Shaping a minibinder for a YabP/YqfC family sporulation protein

The target is a YabP/YqfC family sporulation protein from Bacillota, or possibly one domain of it. Its site consists of stretches of beta strand and the neighboring loops, which a 73-residue minibinder approaches with a strand, a loop and a helix. Every structure here is a computed model, and every outcome is a prediction from those models rather than a measurement.

Target sequence: MNRFEDSDILTKTAELLDLPMDVVAGLPNLELLGDRQLFLSHHQGILSYSDTAIDVNCGALLVRVRGRGLQLLSMTGDEMRIGGTIEGIELTR

Starting binder: PPPVRETVLDQRLKSSDGKDSADVRFNIIEKGGKTLVEIERKGSRDPSIENQIAERPQGILKDPPAYRELAAQ

Structure prediction before any mutation:
Amino acid sequence: MNRFEDSDILTKTAELLDLPMDVVAGLPNLELLGDRQLFLSHHQGILSYSDTAIDVNCGALLVRVRGRGLQLLSMTGDEMRIGGTIEGIELTR
Amino acid sequence: PPPVRETVLDQRLKSSDGKDSADVRFNIIEKGGKTLVEIERKGSRDPSIENQIAERPQGILKDPPAYRELAAQ
Repeated sequence: MNRFEDSDILTKTAELLDLPMDVVAGLPNLELLGDRQLFLSHHQGILSYSDTAIDVNCGALLVRVRGRGLQLLSMTGDEMRIGGTIEGIELTR
Repeated sequence: PPPVRETVLDQRLKSSDGKDSADVRFNIIEKGGKTLVEIERKGSRDPSIENQIAERPQGILKDPPAYRELAAQ
């Protein structure tokens, strides 16, 4: 049983379940490189920024990154990479 | 082709109390129709400096050609 082979399956599942495409497609993707870097997508900007906590608006979700020595490493209009020592990630609706 | 990195801001930022500083470069990399702002840092990591750094990428991303033109002068 292969539920996560590609994004086409997720898109078609959303359509079959009558889910709004922009809600499913607009959710952030969060990727950790150990506890040292976080990559996230579909951001709408930084809400709060410090070396211990960075809050990112991801539309439907607020992503709160907690840690030590946190710093923004790079950013596009859609994506960002945060470095430091990551101790927790909180997702709030 | 390899992406081209261009420095669009190269600044010495000071902490709010004036006791600390950092040299900060904001680079633009164009790849696949996207603009990436990359941040290079040397010096203090004082929180007031980091707040100044965090504010810059969105401004650069709103008009990357303008920042490239200014840096070329």

At the start, the binder's third strand pairs with the target's, with backbone hydrogen bonds from binder V37 and I39 to target M75 and L73, respectively. The binder's helix lies across target Y49, L72 and M75, and its loop residue R45 reaches target G69 and Q71. Each step edits the baseline, the best design so far, and all edited positions belong to the binder.

Can you tell whether E50->N with R56->I, both in the helix, loses or gains predicted affinity? Result: it is predicted to gain a great deal. Binder E50 hydrogen bonds to target Y49 and Q71, whereas N50 simply rests against Y49. Position 56 has no lasting target contact either way. Nearby, binder R45 gains a salt bridge to target D51 and a hydrogen bond to the L70 backbone. Binder I53 settles against target Y49 as A54 leaves it, and binder R41 releases the target's L72 backbone. Removing a negative charge near target D51 may help, but neither edit is tested alone. Both enter the baseline.

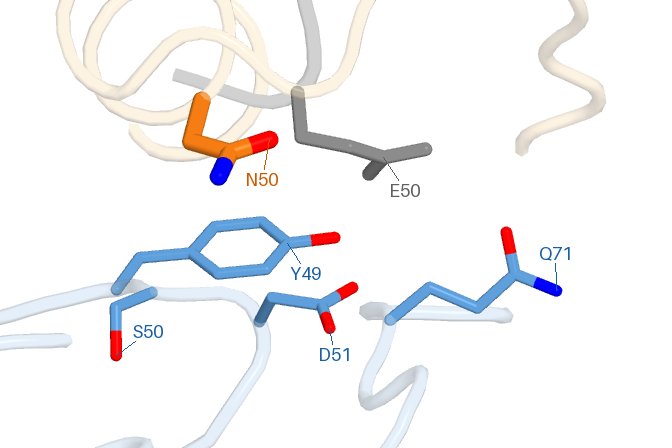
E50->N beside target Y49, S50, D51 and Q71, with the old side chain gray, the new one orange and target residues blue. Here and below, any dashes link polar atoms that lie close in one sampled model; only those that persist from model to model count as bonds in the text.

Does T35->H, in the third strand, strengthen modeled binding? Result: no, it stays about the same. Threonine only grazes target M75 and T76, and histidine grazes T76. Binder K34 loses its salt bridge to target E79, and binder L36 its contact with M75, apparently at little cost. The baseline is unchanged.

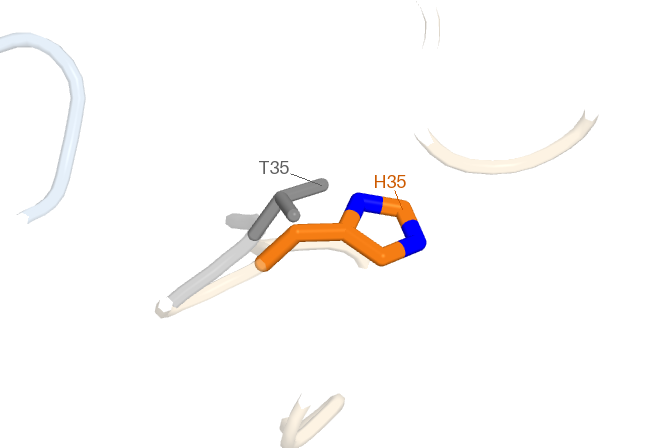
T35->H, with no target residue close enough to be drawn.

Is T35->S in the strand, with I53->E in the helix, an upgrade? Result: no, a large predicted downgrade. The variant cannot be placed reliably on the target. Replacing the hydrophobic I53 against target Y49 with a charge is a plausible cause, though the serine may contribute.

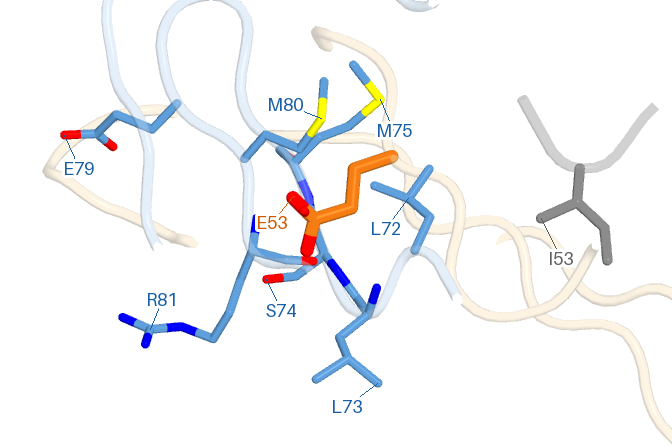
I53->E laid onto the earlier design's pose, with target L72, L73, S74, M75, E79, M80 and R81.

Does the helix pair I49->V and N50->M lose or gain computed affinity? Result: it is predicted to lose heavily. Binder position 49 stays clear of the target, while M50 keeps target Y49 and adds S50. Despite the extra packing, binder R41 loses the hydrogen bond it makes to target Y49 in the baseline. This step cannot separate the two edits.

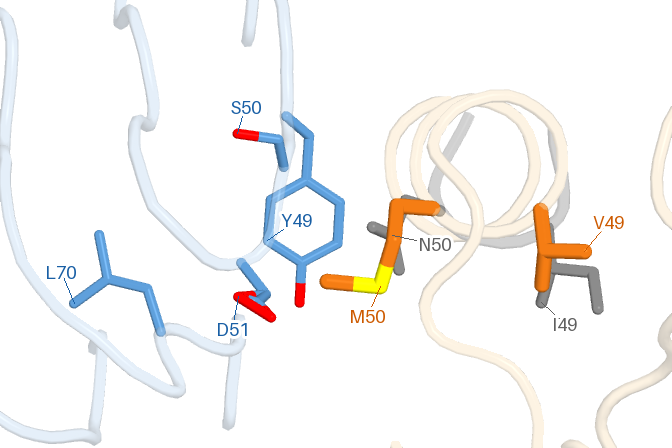
N50->M and I49->V, with target Y49, S50, D51 and L70.

Does A54->V, in the helix, strengthen predicted binding? Result: no, modeled binding gets much weaker. The alanine sits against target I46, and with valine no dependable complex emerges. The space probably has little room for more than a methyl group.

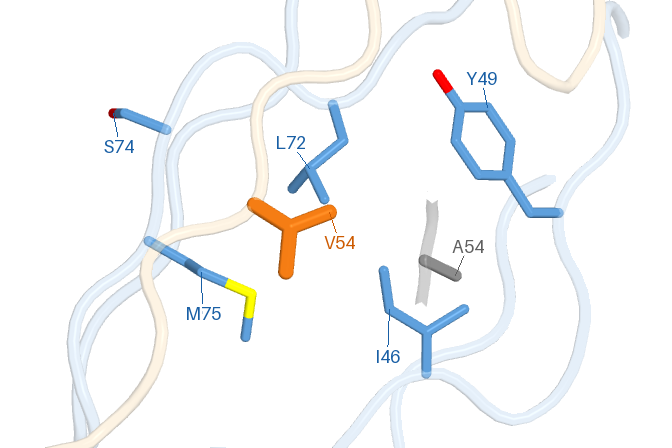
A54->V laid onto the earlier design's pose, with target I46, Y49, L72, S74 and M75.

Is I39->K, in the third strand, an upgrade? Result: no, the prediction is a steep downgrade. Isoleucine lies against target L72 and L73 while its backbone pairs with L73. Lysine leaves the binder's placement uncertain. It could make the same backbone bond, so the likely trouble is a charge among leucines.

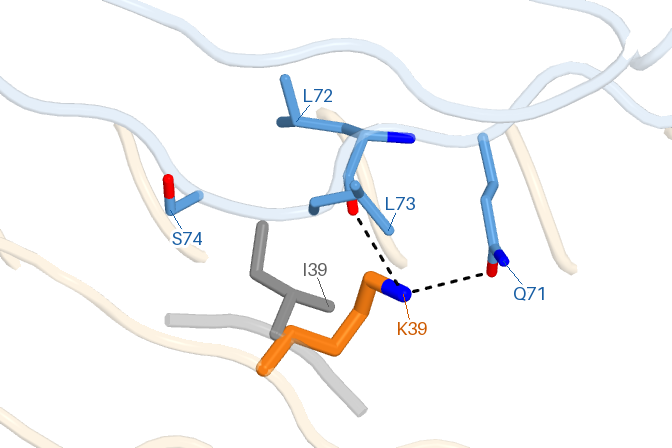
I39->K, with target Q71, L72, L73 and S74.

Would you expect A54->L to lose or gain affinity against the baseline? Result: it is predicted to lose a lot. Alanine's contact with target I46 again gives way to an unreliable model. Leucine suits helices better than valine does, which points to bulk as the shared problem.

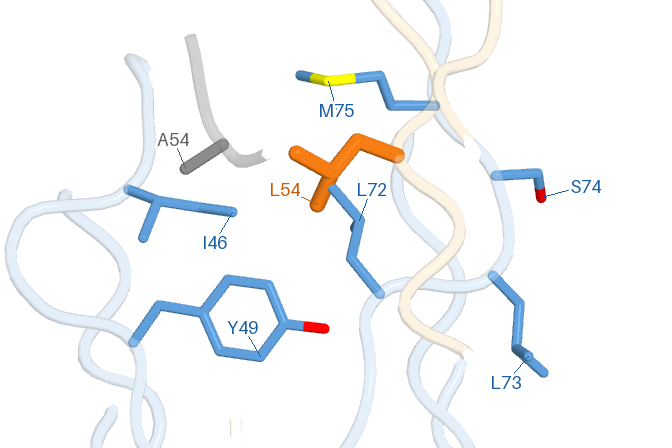
A54->L laid onto the earlier design's pose, with target I46, Y49, L72, L73, S74 and M75.

Does N50->A strengthen binding in the model? Result: no, predicted binding is far weaker. Alanine still touches target Y49, but binder R41 loses its hydrogen bond to that tyrosine, and binder R45 its salt bridge to target D51. Asparagine's amide may help organize these polar neighbors.

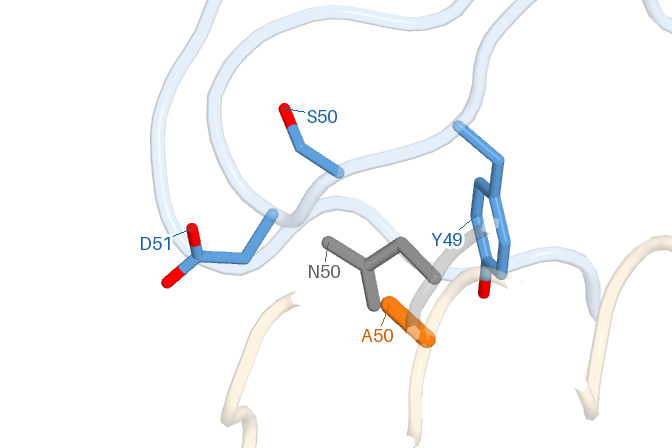
N50->A, with target Y49, S50 and D51.

Is the loop edit R45->K an upgrade? Result: no, a large computed downgrade. Arginine forms a salt bridge with target D51 and a hydrogen bond to the L70 backbone, while lysine merely brushes target Q71. The bond from binder R41 to target Y49 also goes. Charge alone seems insufficient, perhaps because arginine's broad guanidinium group can serve several partners at once.

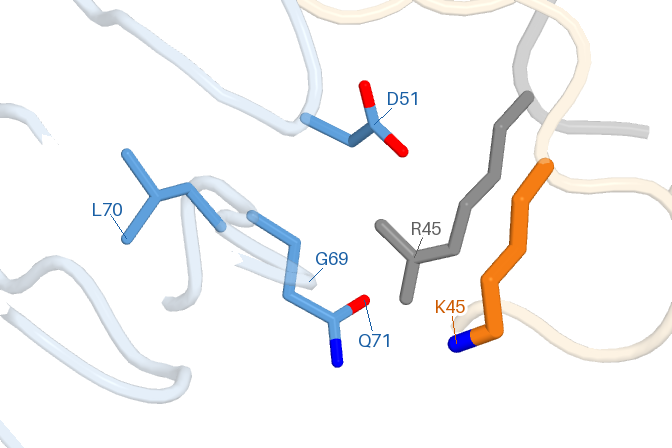
R45->K, with target D51, G69, L70 and Q71.

Does N50->W lose or gain predicted affinity? Result: a large loss is predicted. Where asparagine fits against target Y49, tryptophan yields no trustworthy arrangement of the two chains. Its rings are probably too big for this spot.

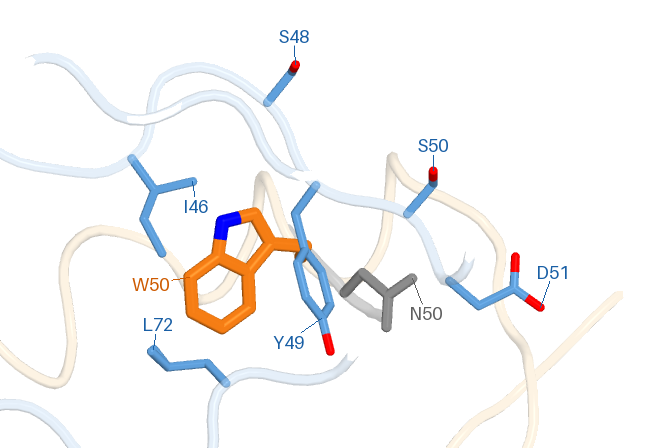
N50->W, with target I46, S48, Y49, S50, D51 and L72.

Does E6->T in the first strand, together with N50->M, strengthen modeled binding? Result: no, it is predicted to be much weaker. Position 6 makes no persistent target contact before or after. Binder M50 spreads over target Y49, S50 and D51, but binder R41 and R45 lose their respective links to Y49 and D51, and binder L36 leaves target M75. Methionine is the suspect, though it again has company.

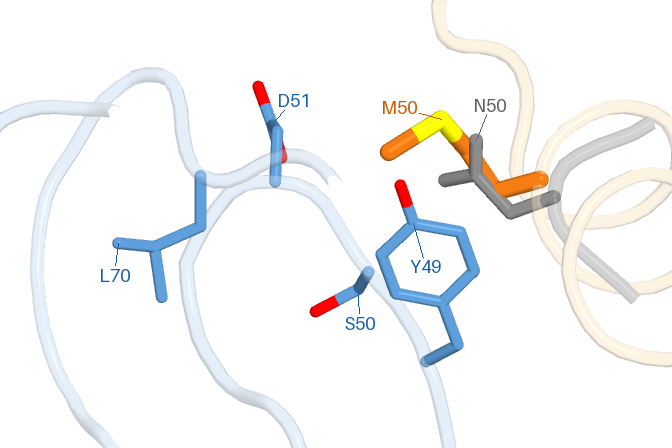
N50->M, with target Y49, S50, D51 and L70.

Is P47->T, early in the helix, an upgrade? Result: yes, a clear predicted upgrade. Proline has no regular contact with the target, whereas threonine meets target S50. Binder N51 gains a hydrogen bond to the target's Y49 backbone, binder R45 gains one to target Q71, and binder A54 returns to Y49. Removing proline's rigid ring may let the helix seat more closely. T47 joins the baseline.

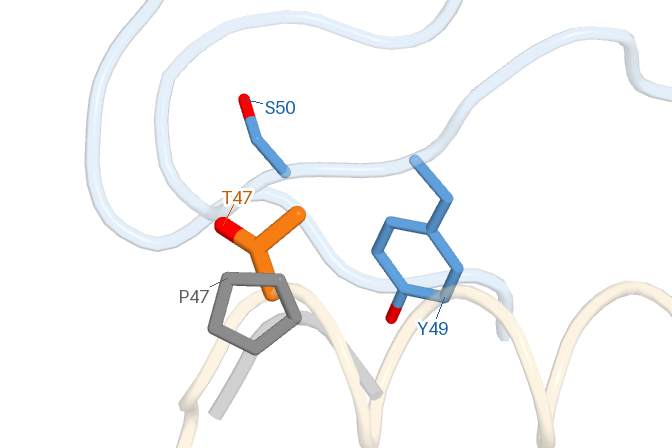
P47->T, with target Y49 and S50.

Can you tell whether R45->Q loses or gains computed affinity? Result: it is predicted to lose. Glutamine touches target D51 but gives up arginine's salt bridge there and its hydrogen bonds to target G69, L70 and Q71. Binder T47 also leaves target S50. Together with lysine, this suggests that the position needs both charge and arginine's spread of hydrogen bond donors.

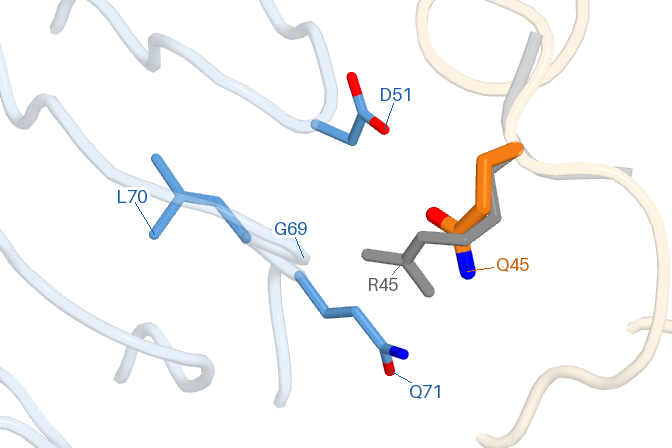
R45->Q, with target D51, G69, L70 and Q71.

Does I53->W strengthen predicted binding? Result: no, modeled binding weakens sharply. Isoleucine rests on target Y49, but the tryptophan variant finds no convincing position. Considering the earlier glutamate too, a nonpolar side chain of moderate size seems to suit this place.

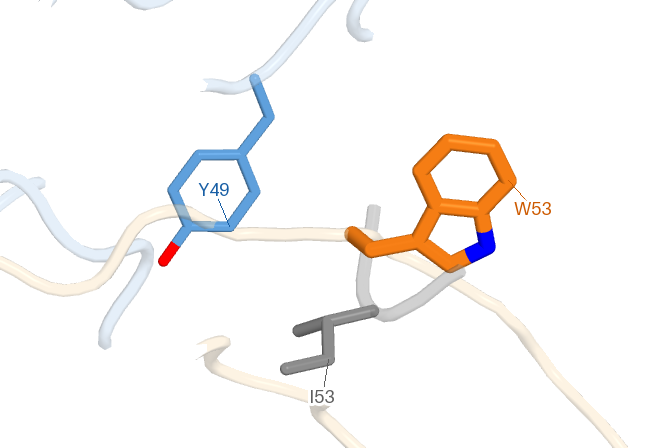
I53->W laid onto the earlier design's pose, with target Y49.

Is Q58->Y, farther along the helix, an upgrade? Result: no, a major predicted downgrade. Tyrosine keeps glutamine's contact with target M75 and adds a hydrogen bond to the target's I46 backbone. However, binder R45 loses its bond to target Q71, and binder N51 its bond to the target's Y49 backbone. The ring may nudge the helix out of place.

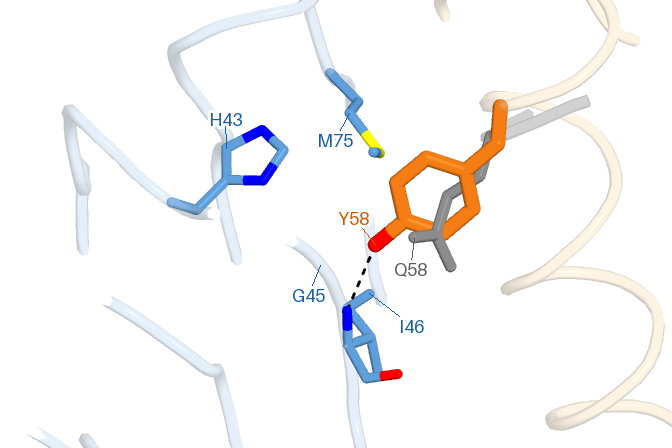
Q58->Y, with target H43, G45, I46 and M75.

Does N50->M on its own lose or gain affinity in the model? Result: it is predicted to lose substantially. Methionine again adds target S50 to Y49, and binder R41 again loses its bond to Y49. Binder R45 also loses bonds to target L70 and Q71. Methionine alone is thus enough for a large predicted loss, probably because it disturbs the surrounding polar contacts.

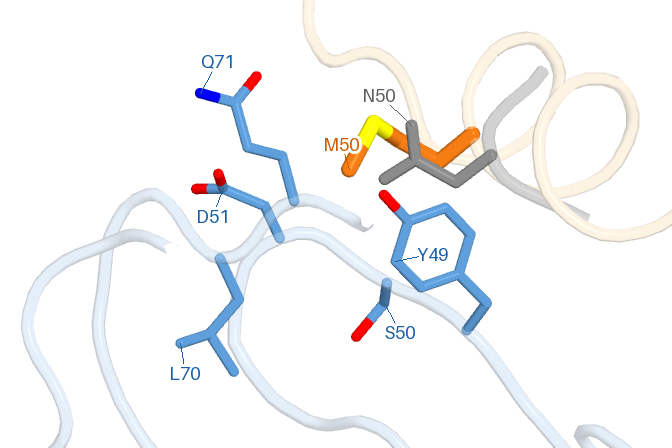
N50->M, with target Y49, S50, D51, L70 and Q71.

Does L36->G in the strand, with A54->R in the helix, strengthen computed binding? Result: no, it is predicted to be far weaker. Leucine covers target S74, M75 and T76, while glycine hardly reaches the latter two. Binder R54 keeps alanine's contacts with target I46 and Y49 and bonds to the I46 and L47 backbone. Yet the binder shifts, and its T47, N51 and R45 lose links to target S50, Y49 and Q71, respectively. Lost strand packing and crowding under the helix could each be responsible.

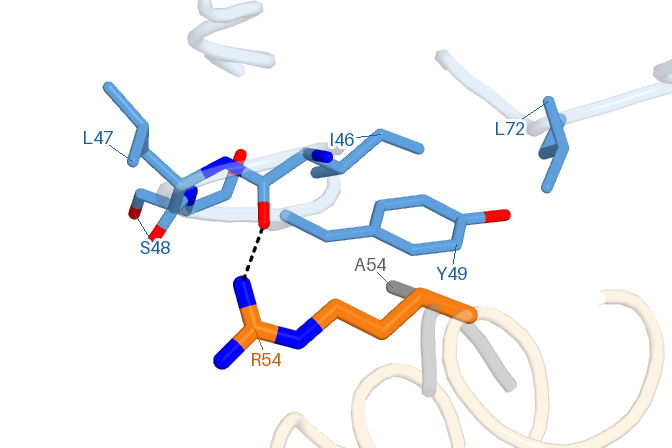
A54->R, with target I46, L47, S48, Y49 and L72.

Is L36->Y an upgrade? Result: no, a predicted downgrade. Tyrosine retains target T76 but loses leucine's contacts with S74 and M75. A flat ring apparently fits this surface less well than a branched aliphatic side chain.

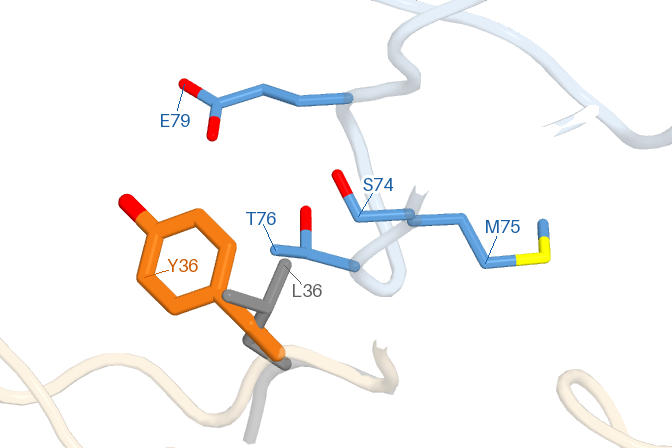
L36->Y, with target S74, M75, T76 and E79.

The best design carries P47->T, E50->N and R56->I. It is predicted to bind far better than the start, and its interface is modeled with confidence.

Final binder: PPPVRETVLDQRLKSSDGKDSADVRFNIIEKGGKTLVEIERKGSRDTSINNQIAEIPQGILKDPPAYRELAAQ

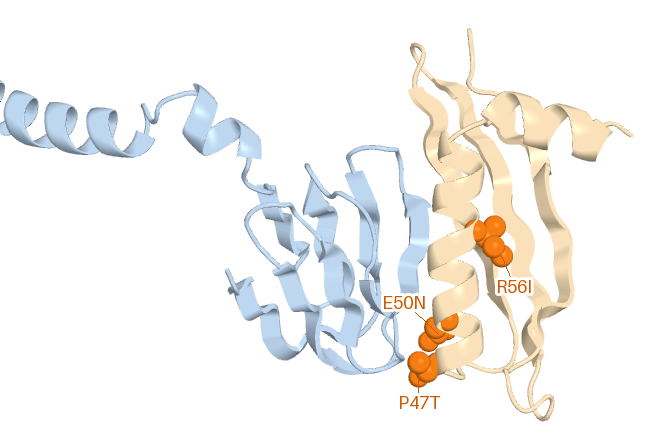
The whole final complex, with the target pale blue, the binder pale orange and the side chains that differ from the start as orange spheres.

What does this target want from a binder? The predictions favor a strand whose V37 and I39 pair with the backbone of target M75 and L73, with aliphatic side chains at binder 36 and 39. In the loop they favor arginine at binder 45, engaging target D51, G69, L70 and Q71.

Around target Y49, they favor a helix with asparagine at 50, isoleucine at 53 and a small alanine at 54, supported by hydrogen bonds from binder R41 and N51. Threonine is preferred to proline at binder 47, beside target S50. Binder P57, Q58 and L61 cover target M75, though only Q58 among them is varied.

The predictions disfavor extra bulk at binder 54, aromatic rings at 36, 50, 53 and 58, lysine at 39, alanine or methionine at 50, and lysine or glutamine at 45. Charge at 53 and glycine at 36 are suspect, but appear only alongside other edits. In these models, a new contact tends not to pay when it costs the polar network around target Y49, D51 and Q71.